Mutations in a nanobody against a Holdemanella biformis CAT RNA binding domain-containing protein

The nanobody covers a largely helical surface of the CAT RNA binding domain-containing protein from Holdemanella biformis, where nonpolar side chains lie among charged ones. Nothing here is measured in a laboratory: the structures are predicted, and each effect is judged from the computed interface.

Target sequence: MIYRYIKTINNNAIVASDKNKHEVVIMGKAIGVKCNRILGARIDNELIERVFVSNNNQNYVEAIIEKIPYNMFKVVELVIKQAEQDLNTKFKDAIYLALVDHIYFSYKTH

Starting nanobody: EVQLVESGGGVVQPGGSLRLSCVASRITFGLLIMAWYRQTPGNQRDWLATIFESGNTYYADSVKGRFTVSRDNAKNTVYLQMNSLRPEDTALYYCRDQIREYWGQGTLVTVSS

A model of the two together, with the target as the first chain:
């Protein structure tokens, strides 16, 4: 996949465009620091851990990523991948984000 | 599948307040992620606020501090309290179920003298 840099959200997340000019949110360890932060620069696929596909409304994904620690996303990623294998299915990004929020809220209140 | 009905729109003067409601029906599980958007003619729908089942909320910078999203799970209803309204808040307001990817029909808000 070819993604081109638009802006940095934080150390572990950026906004990029795909080949069809749709904006996506990309998470990856240190991607906000390690990528070429020049508008339109190609993102090295080895930095990409997860892509959140949105149709120009990715601002809520950005808001969530700014609020919740990166390690929480990593923990949930492991849980989701195991569940997808066990159920032989792919979960929507919204379900992944709902789980991230649920676990983070539970962690904060205990 | 899910049916979403927005209400509470109307005409209000600048500086006024309105409370929008979004009632969900035909659901088999809870409203996990609900959001409010608005649309002006000729433009895409702009995200405003999101509320998770947990009660956690997220806001666009343009409405932070003025708009509050809340929910009543017993009524399958999500609210948008809009305070300090400005003429640029004039739009058609939609609720969306982010999991089911369903839109309501919209409710019109007009902020004008």
């Amino acid at each position: 996949m070819i993604y081109r840099y638009i802006k940095t959200i934080n150390n572990n997340a950026i906004v990029a465009s795909d080949k069809n000019k749709h904006e996506v949110v990309i998470m990856g360890k240190a991607i906000g620091v390690k990528c070429n932060r020049i508008l339109g620069a190609r993102i090295d696929n080895e930095l990409i851990e997860r892509v959140f596909v949105s149709n120009n409304n990715q601002n809520y994904v950005e808001a969530i990523i700014e609020k919740i620690p990166y390690n929480m996303f990593k923990v949930v990623e492991l849980v989701i991948k195991q569940a997808e294998q066990d159920l032989n299915t792919k979960f929507k990004d919204a379900i992944y984000l709902a789980l991230v929020d649920h676990i983070y809220f539970s962690y904060k209140t205990h | 599948e899910v049916q979403l009905v927005e209400s509470g729109g109307g005409v209000v003067q600048p500086g006024g307040s309105l409370r929008l409601s979004c009632v969900a029906s035909r659901i088999t599980f809870g409203l996990l992620i609900m959001a409010w958007y608005r649309q002006t003619p000729g433009n895409q729908r702009d995200w405003l606020a999101t509320i998770f089942e947990s009660g956690n909320t997220y806001y666009a910078d343009s409405v932070k501090g003025r708009f509050t999203v809340s929910r009543d799970n017993a009524k399958n209803t999500v609210y948008l309290q809009m305070n300090s309204l400005r003429p640029e808040d004039t739009a058609l307001y939609y609720c969306r179920d982010q999991i089911r990817e369903y839109w309501g029909q919209g409710t019109l808000v007009t902020v004008s003298s």

The surface includes one helical stretch bearing the target's Tyr60, Ala63, Ile64 and Lys67, another bearing Ala94, Ile95, Ala98, Asp101 and Phe105, and the loop residues Asn59 and Lys92. Numbering is sequential along each chain and follows no antibody scheme. All mutations are in the binder.

Design 1. Ser54Thr changes a CDR2 residue that hydrogen-bonds to the target's Asp101 and rests against Phe105. The variant is predicted to bind more tightly than the starting nanobody and becomes the best design so far. Threonine keeps the hydrogen bond and packs against Asp101, His102 and Phe105, so its extra methyl group probably adds contact without displacing the hydroxyl.

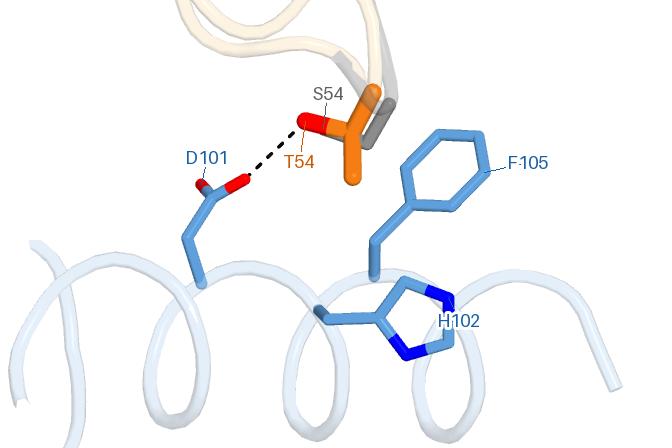
Ser54Thr beside the target's Asp101, His102 and Phe105, with the old side chain gray, the new one orange and target residues blue. The close-ups each come from a single predicted structure, whose polar contacts are dashed; the text counts only contacts that most of the models share.

Design 2. Ile33Ala shortens a CDR1 side chain that lies on the target's Ala94 and Ala98. Predicted affinity is about the same, and isoleucine stays. Alanine makes no lasting contact, and the binder's Thr54 no longer packs on Asp101. New hydrogen bonds may compensate, running from the binder's Tyr37 and Arg96 to the target's Asn57 and from its Tyr58 to Asp101.

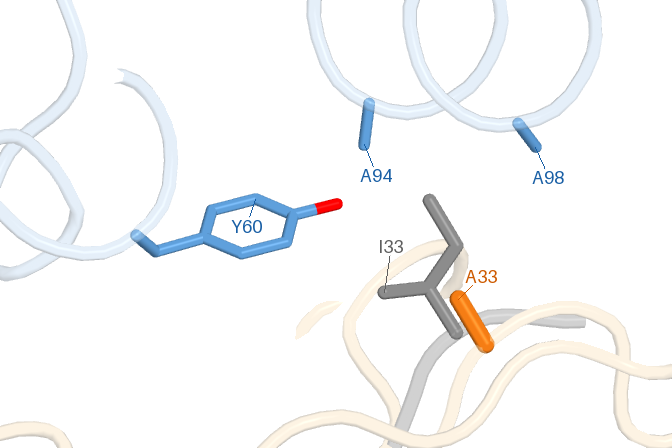
Ile33Ala with the target's Tyr60, Ala94 and Ala98.

Design 3. Glu101Tyr replaces a CDR3 glutamate that only grazes the target's Lys92. The modelled interaction gets much weaker, and the mutation is dropped. Tyrosine merely brushes the target's Asn55. Such light contacts explain little, though a lost attraction to the lysine may contribute.

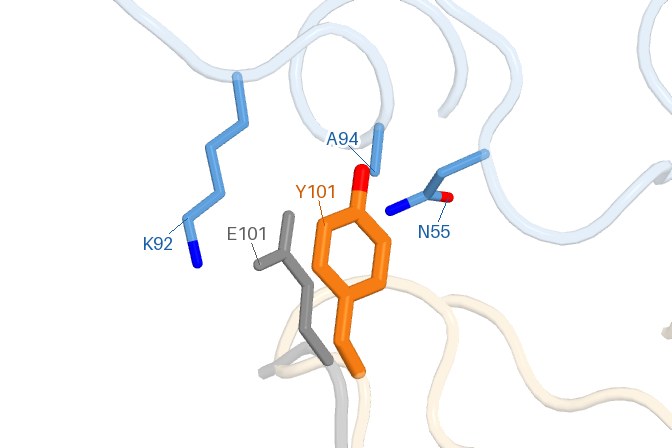
Glu101Tyr with the target's Asn55, Lys92 and Ala94.

Design 4. In CDR2, Asn56Ser alters a residue that both hydrogen-bonds to and packs against the target's Asp101. Predicted affinity rises, making this the best design so far. Serine gives up the packing but retains the bond, which suggests that a compact hydroxyl donor fits more easily beside the carboxylate.

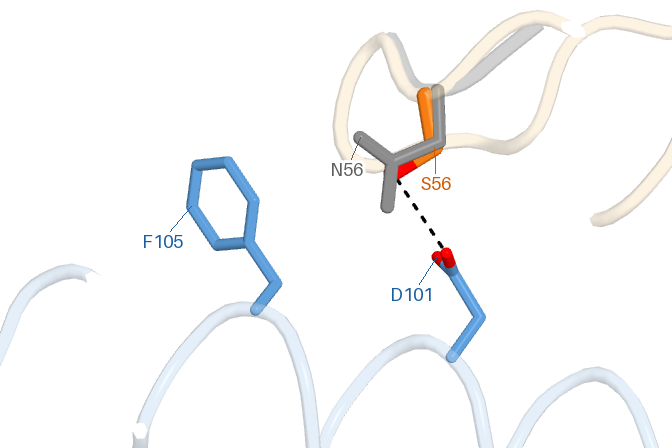
Asn56Ser with the target's Asp101 and Phe105.

Design 5. Phe52Trp enlarges a CDR2 ring that sits against the target's Ile64, Ala98 and Asp101. The variant is expected to be a far weaker binder and is set aside. No reliable binding mode emerges, possibly because the indole is too large for the space between the helices.

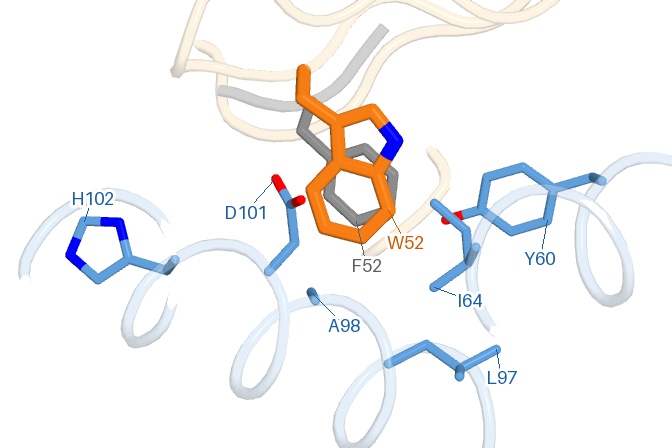
Phe52Trp with the target's Tyr60, Ile64, Leu97, Ala98, Asp101 and His102.

Design 6. Ser56Asp exchanges the CDR2 serine that hydrogen-bonds to the target's Asp101. Predicted affinity falls sharply, so serine is kept. The complex has no dependable model. Unlike serine or asparagine, a charged aspartate cannot donate the bond, and it would be expected to repel the target's carboxylate.

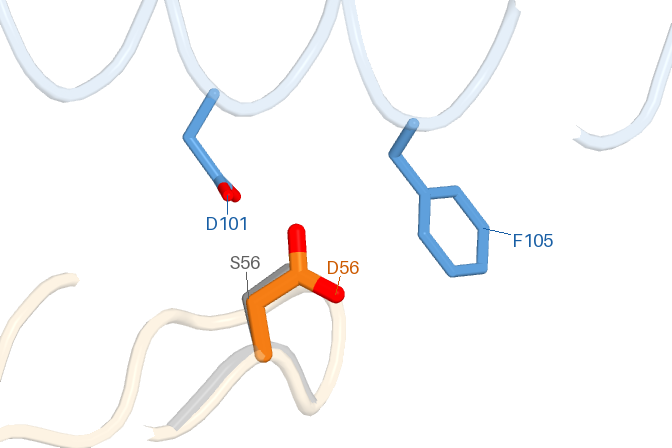
Ser56Asp laid onto the earlier design's pose, with the target's Asp101 and Phe105.

Design 7. Ile99Leu changes a CDR3 residue that packs on the target's Ala94 and Ile95 and forms a backbone hydrogen bond with Lys92. The design ranks about level with the best so far and is not adopted. Leucine preserves all these contacts, and the binder's Phe52 also reaches the target's Leu97. Either isomer seems to suit this nonpolar patch.

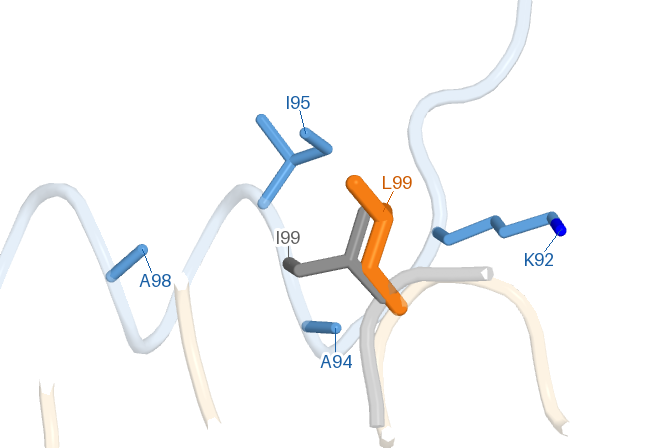
Ile99Leu with the target's Lys92, Ala94, Ile95 and Ala98.

Design 8. Phe52Val and Gln98Tyr are made together. The phenylalanine contacts the target's Ile64, Ala98 and Asp101, while the CDR3 glutamine leans on Tyr60. The pair is predicted to bind much more weakly, and neither mutation is retained. The binder's placement becomes uncertain. Valine may leave a gap or tyrosine may crowd Tyr60, but the effects cannot be separated.

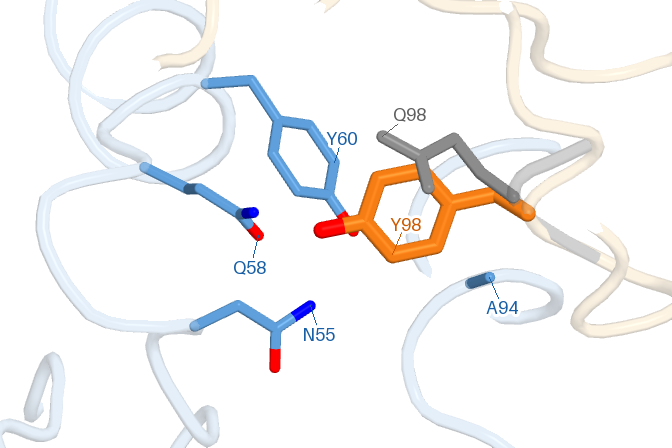
Gln98Tyr laid onto the earlier design's pose, with the target's Asn55, Gln58, Tyr60 and Ala94.

Design 9. Phe52Tyr adds a hydroxyl to the ring lying on the target's Ile64, Ala98 and Asp101. This design ranks far lower and is discarded. It yields no trustworthy pose, perhaps because the largely nonpolar site poorly accommodates a longer ring with a polar tip.

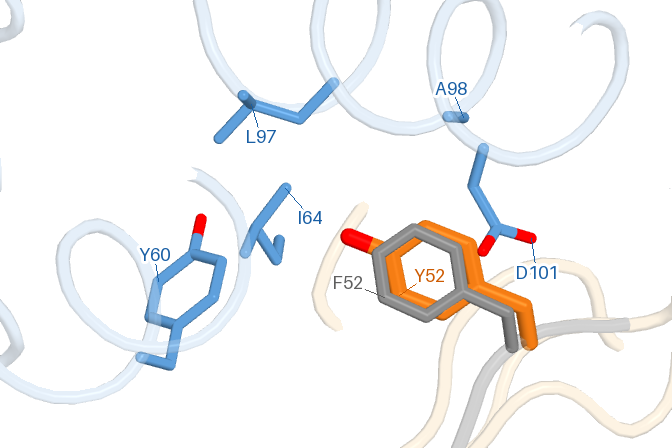
Phe52Tyr with the target's Tyr60, Ile64, Leu97, Ala98 and Asp101.

Design 10. Glu101Trp substitutes the CDR3 glutamate in faint contact with the target's Lys92. A much weaker binder is expected, and glutamate remains. The nanobody finds no well-defined position. Tryptophan, like tyrosine, removes a charge and adds a bulky ring, and either change could be responsible.

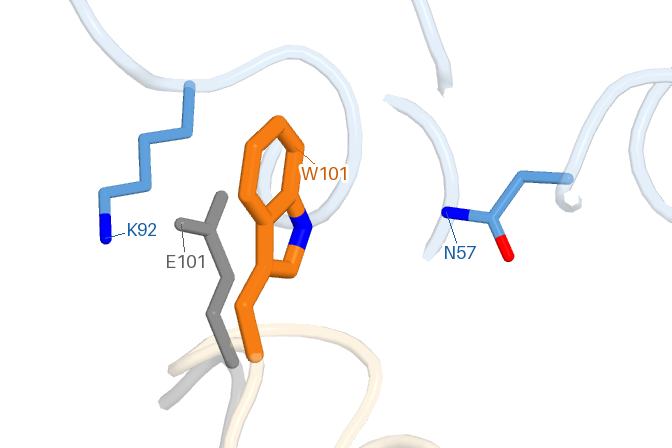
Glu101Trp with the target's Asn57 and Lys92.

Design 11. Ile33Val and Ile99Val each remove one carbon. The CDR1 isoleucine touches the target's Ala94 and Ala98, and the CDR3 one touches Ala94 and Ile95, with a backbone bond to Lys92. The modelled interaction gets stronger, and both mutations enter the best design so far. Val33 lightly touches Tyr60, Ala94 and Ala98, Val99 keeps its predecessor's contacts, and the binder's Phe52 gains the target's Leu97. Smaller side chains may let the loops settle better, although neither mutation can be credited alone.

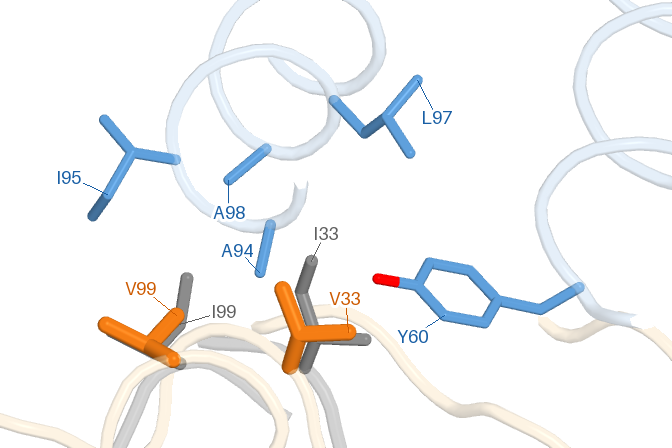
Ile33Val and Ile99Val with the target's Tyr60, Ala94, Ile95, Leu97 and Ala98.

Design 12. Gly30Pro alters a CDR1 residue with no persistent target contact. Predicted affinity is essentially unchanged, and glycine is kept. Proline also stays clear of the target, and any stiffening of the loop appears to matter little.

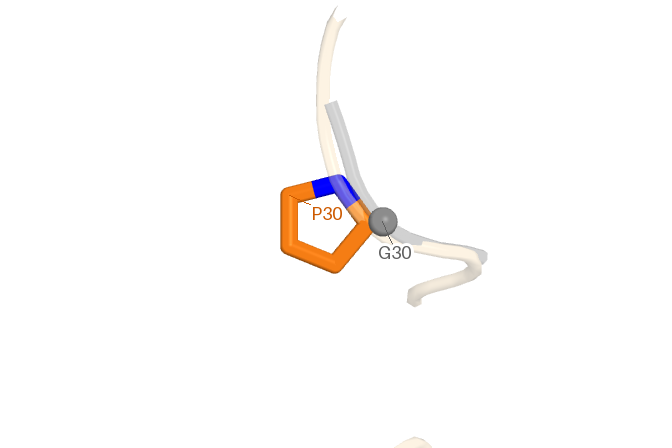
Gly30Pro, with no target residue near enough to be drawn.

Design 13. Gly30Pro is combined with Arg100Lys. The glycine makes no regular contact, and the CDR3 arginine just reaches the target's Lys92. The modelled interaction holds about steady, and neither mutation is carried forward. Proline remains off the target, lysine likewise skims Lys92, and the binder's Leu32 now packs on Ala98. Keeping the same charge at a marginal contact plausibly changes little.

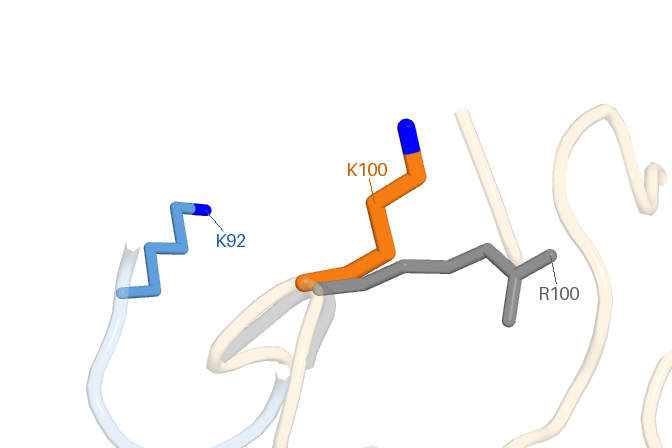
Arg100Lys with the target's Lys92.

Design 14. Glu53Leu replaces a CDR2 glutamate that has no lasting contact with the target. The variant is predicted to bind more weakly and is not kept. Leucine has no steady partner either, so the contacts do not account for the decline.

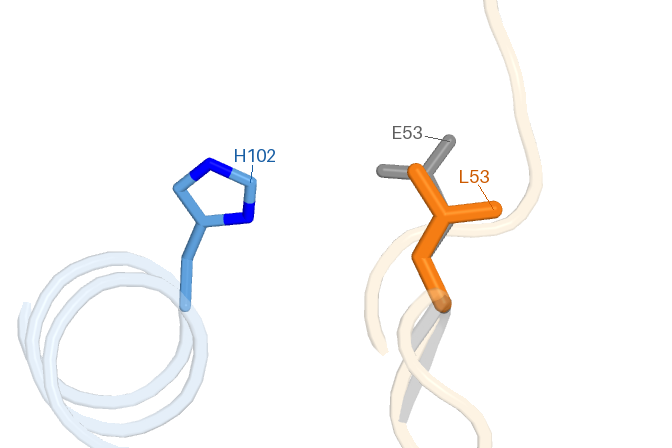
Glu53Leu with the target's His102.

Design 15. Phe52Tyr is now made with Val33 and Val99 present, where the phenylalanine touches the target's Tyr60, Ile64, Leu97, Ala98 and Asp101. Predicted affinity falls, and phenylalanine stays. Tyrosine hydrogen-bonds to Tyr60 but no longer packs on it or Leu97. The binder's Tyr58 gains a bond to Asp101, while its Gln98 loses Tyr60 and its Val99 loses Ala94. Accommodating the hydroxyl seems to cost more in packing than the new bonds return.

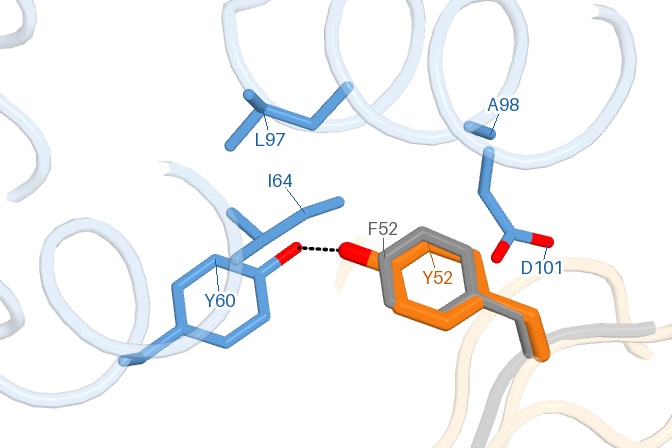
Phe52Tyr with the target's Tyr60, Ile64, Leu97, Ala98 and Asp101.

Design 16. Phe52Leu puts an aliphatic side chain in place of the ring that contacts the target's Tyr60, Ile64, Leu97, Ala98 and Asp101. The modelled interaction becomes far weaker, and the mutation is dropped. No convincing pose is found. Alongside the tryptophan and tyrosine variants, this suggests that the site needs the size and flat shape of a phenyl ring as well as its hydrophobicity.

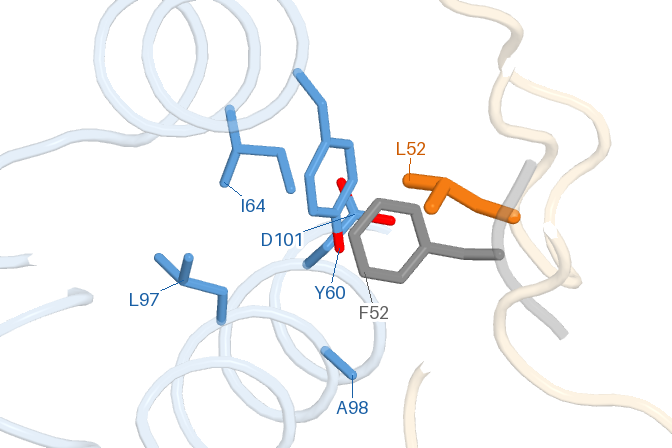
Phe52Leu with the target's Tyr60, Ile64, Leu97, Ala98 and Asp101.

Design 17. Tyr58Thr removes a CDR2 ring that lies across the target's Ala63, Ile64 and Lys67. The design ranks much lower, so tyrosine is retained. The complex cannot be placed with confidence, and threonine is probably too short to cover this face of the helix.

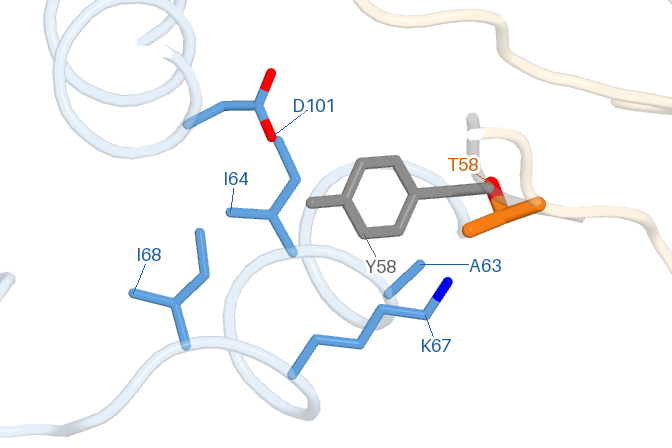
Tyr58Thr with the target's Ala63, Ile64, Lys67, Ile68 and Asp101.

Design 18. Thr54Ile changes the CDR2 residue that hydrogen-bonds to the target's Asp101 and packs on His102 and Phe105. It is expected to be a weaker binder and is passed over. Isoleucine retains only His102. The binder's Tyr58 picks up a bond to Asp101, and its Val99 loses Ala94. The missing hydroxyl is a likely cause.

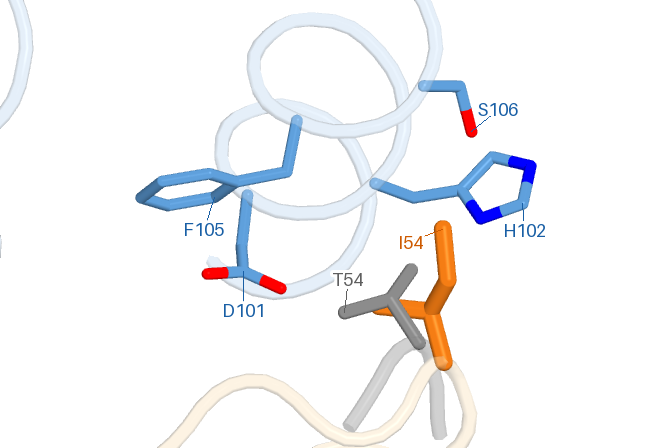
Thr54Ile with the target's Asp101, His102, Phe105 and Ser106.

Design 19. Thr54Asn substitutes an amide for the side chain bonded to the target's Asp101 and nestled against His102 and Phe105. Predicted affinity falls steeply, and threonine stays. No reliable pose results. Asparagine can donate hydrogen bonds, but its longer, planar group may miss the geometry that serine and threonine achieve.

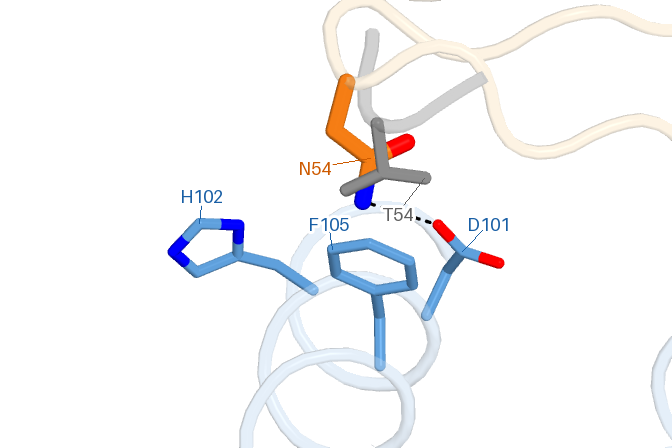
Thr54Asn with the target's Asp101, His102 and Phe105.

The best design overall is design 11, carrying Ile33Val, Ser54Thr, Asn56Ser and Ile99Val. It is predicted to bind far more tightly than the starting nanobody, and its interface is modelled with confidence.

Final nanobody: EVQLVESGGGVVQPGGSLRLSCVASRITFGLLVMAWYRQTPGNQRDWLATIFETGSTYYADSVKGRFTVSRDNAKNTVYLQMNSLRPEDTALYYCRDQVREYWGQGTLVTVSS

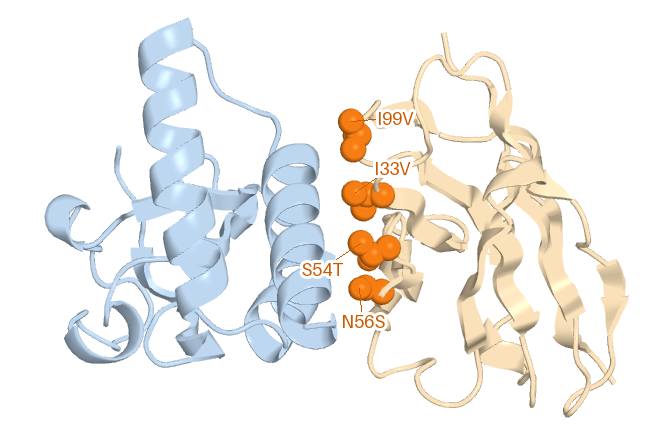
The final complex, with the target pale blue, the binder pale orange and side chains that differ from the start as orange spheres.

The predictions favor an interface centered on CDR2. Binder position 52 calls for phenylalanine, spanning the target's Tyr60, Ile64, Leu97, Ala98 and Asp101, and position 58 favors tyrosine's broad ring over Ala63, Ile64 and Lys67. The target's Asp101 is best met by small hydroxyl donors, threonine at binder position 54 and serine at 56. An aliphatic residue at binder position 99 covers Ala94 and Ile95 while bonding to Lys92 through the backbone, and valines at 33 and 99 are favored as a pair. The binder's Asp46, Trp47, Thr50, Asp61 and Gln98 complete the interface along target residues 57 to 60, though none is tested alone.

The predictions argue against a larger, more polar or aliphatic side chain at binder position 52, a short one at 58, isoleucine or asparagine at 54, and a negative charge at 56. They also disfavor replacing the binder's Glu101 with an aromatic residue or its Glu53 with leucine, even though both glutamates make little or no direct contact with the target.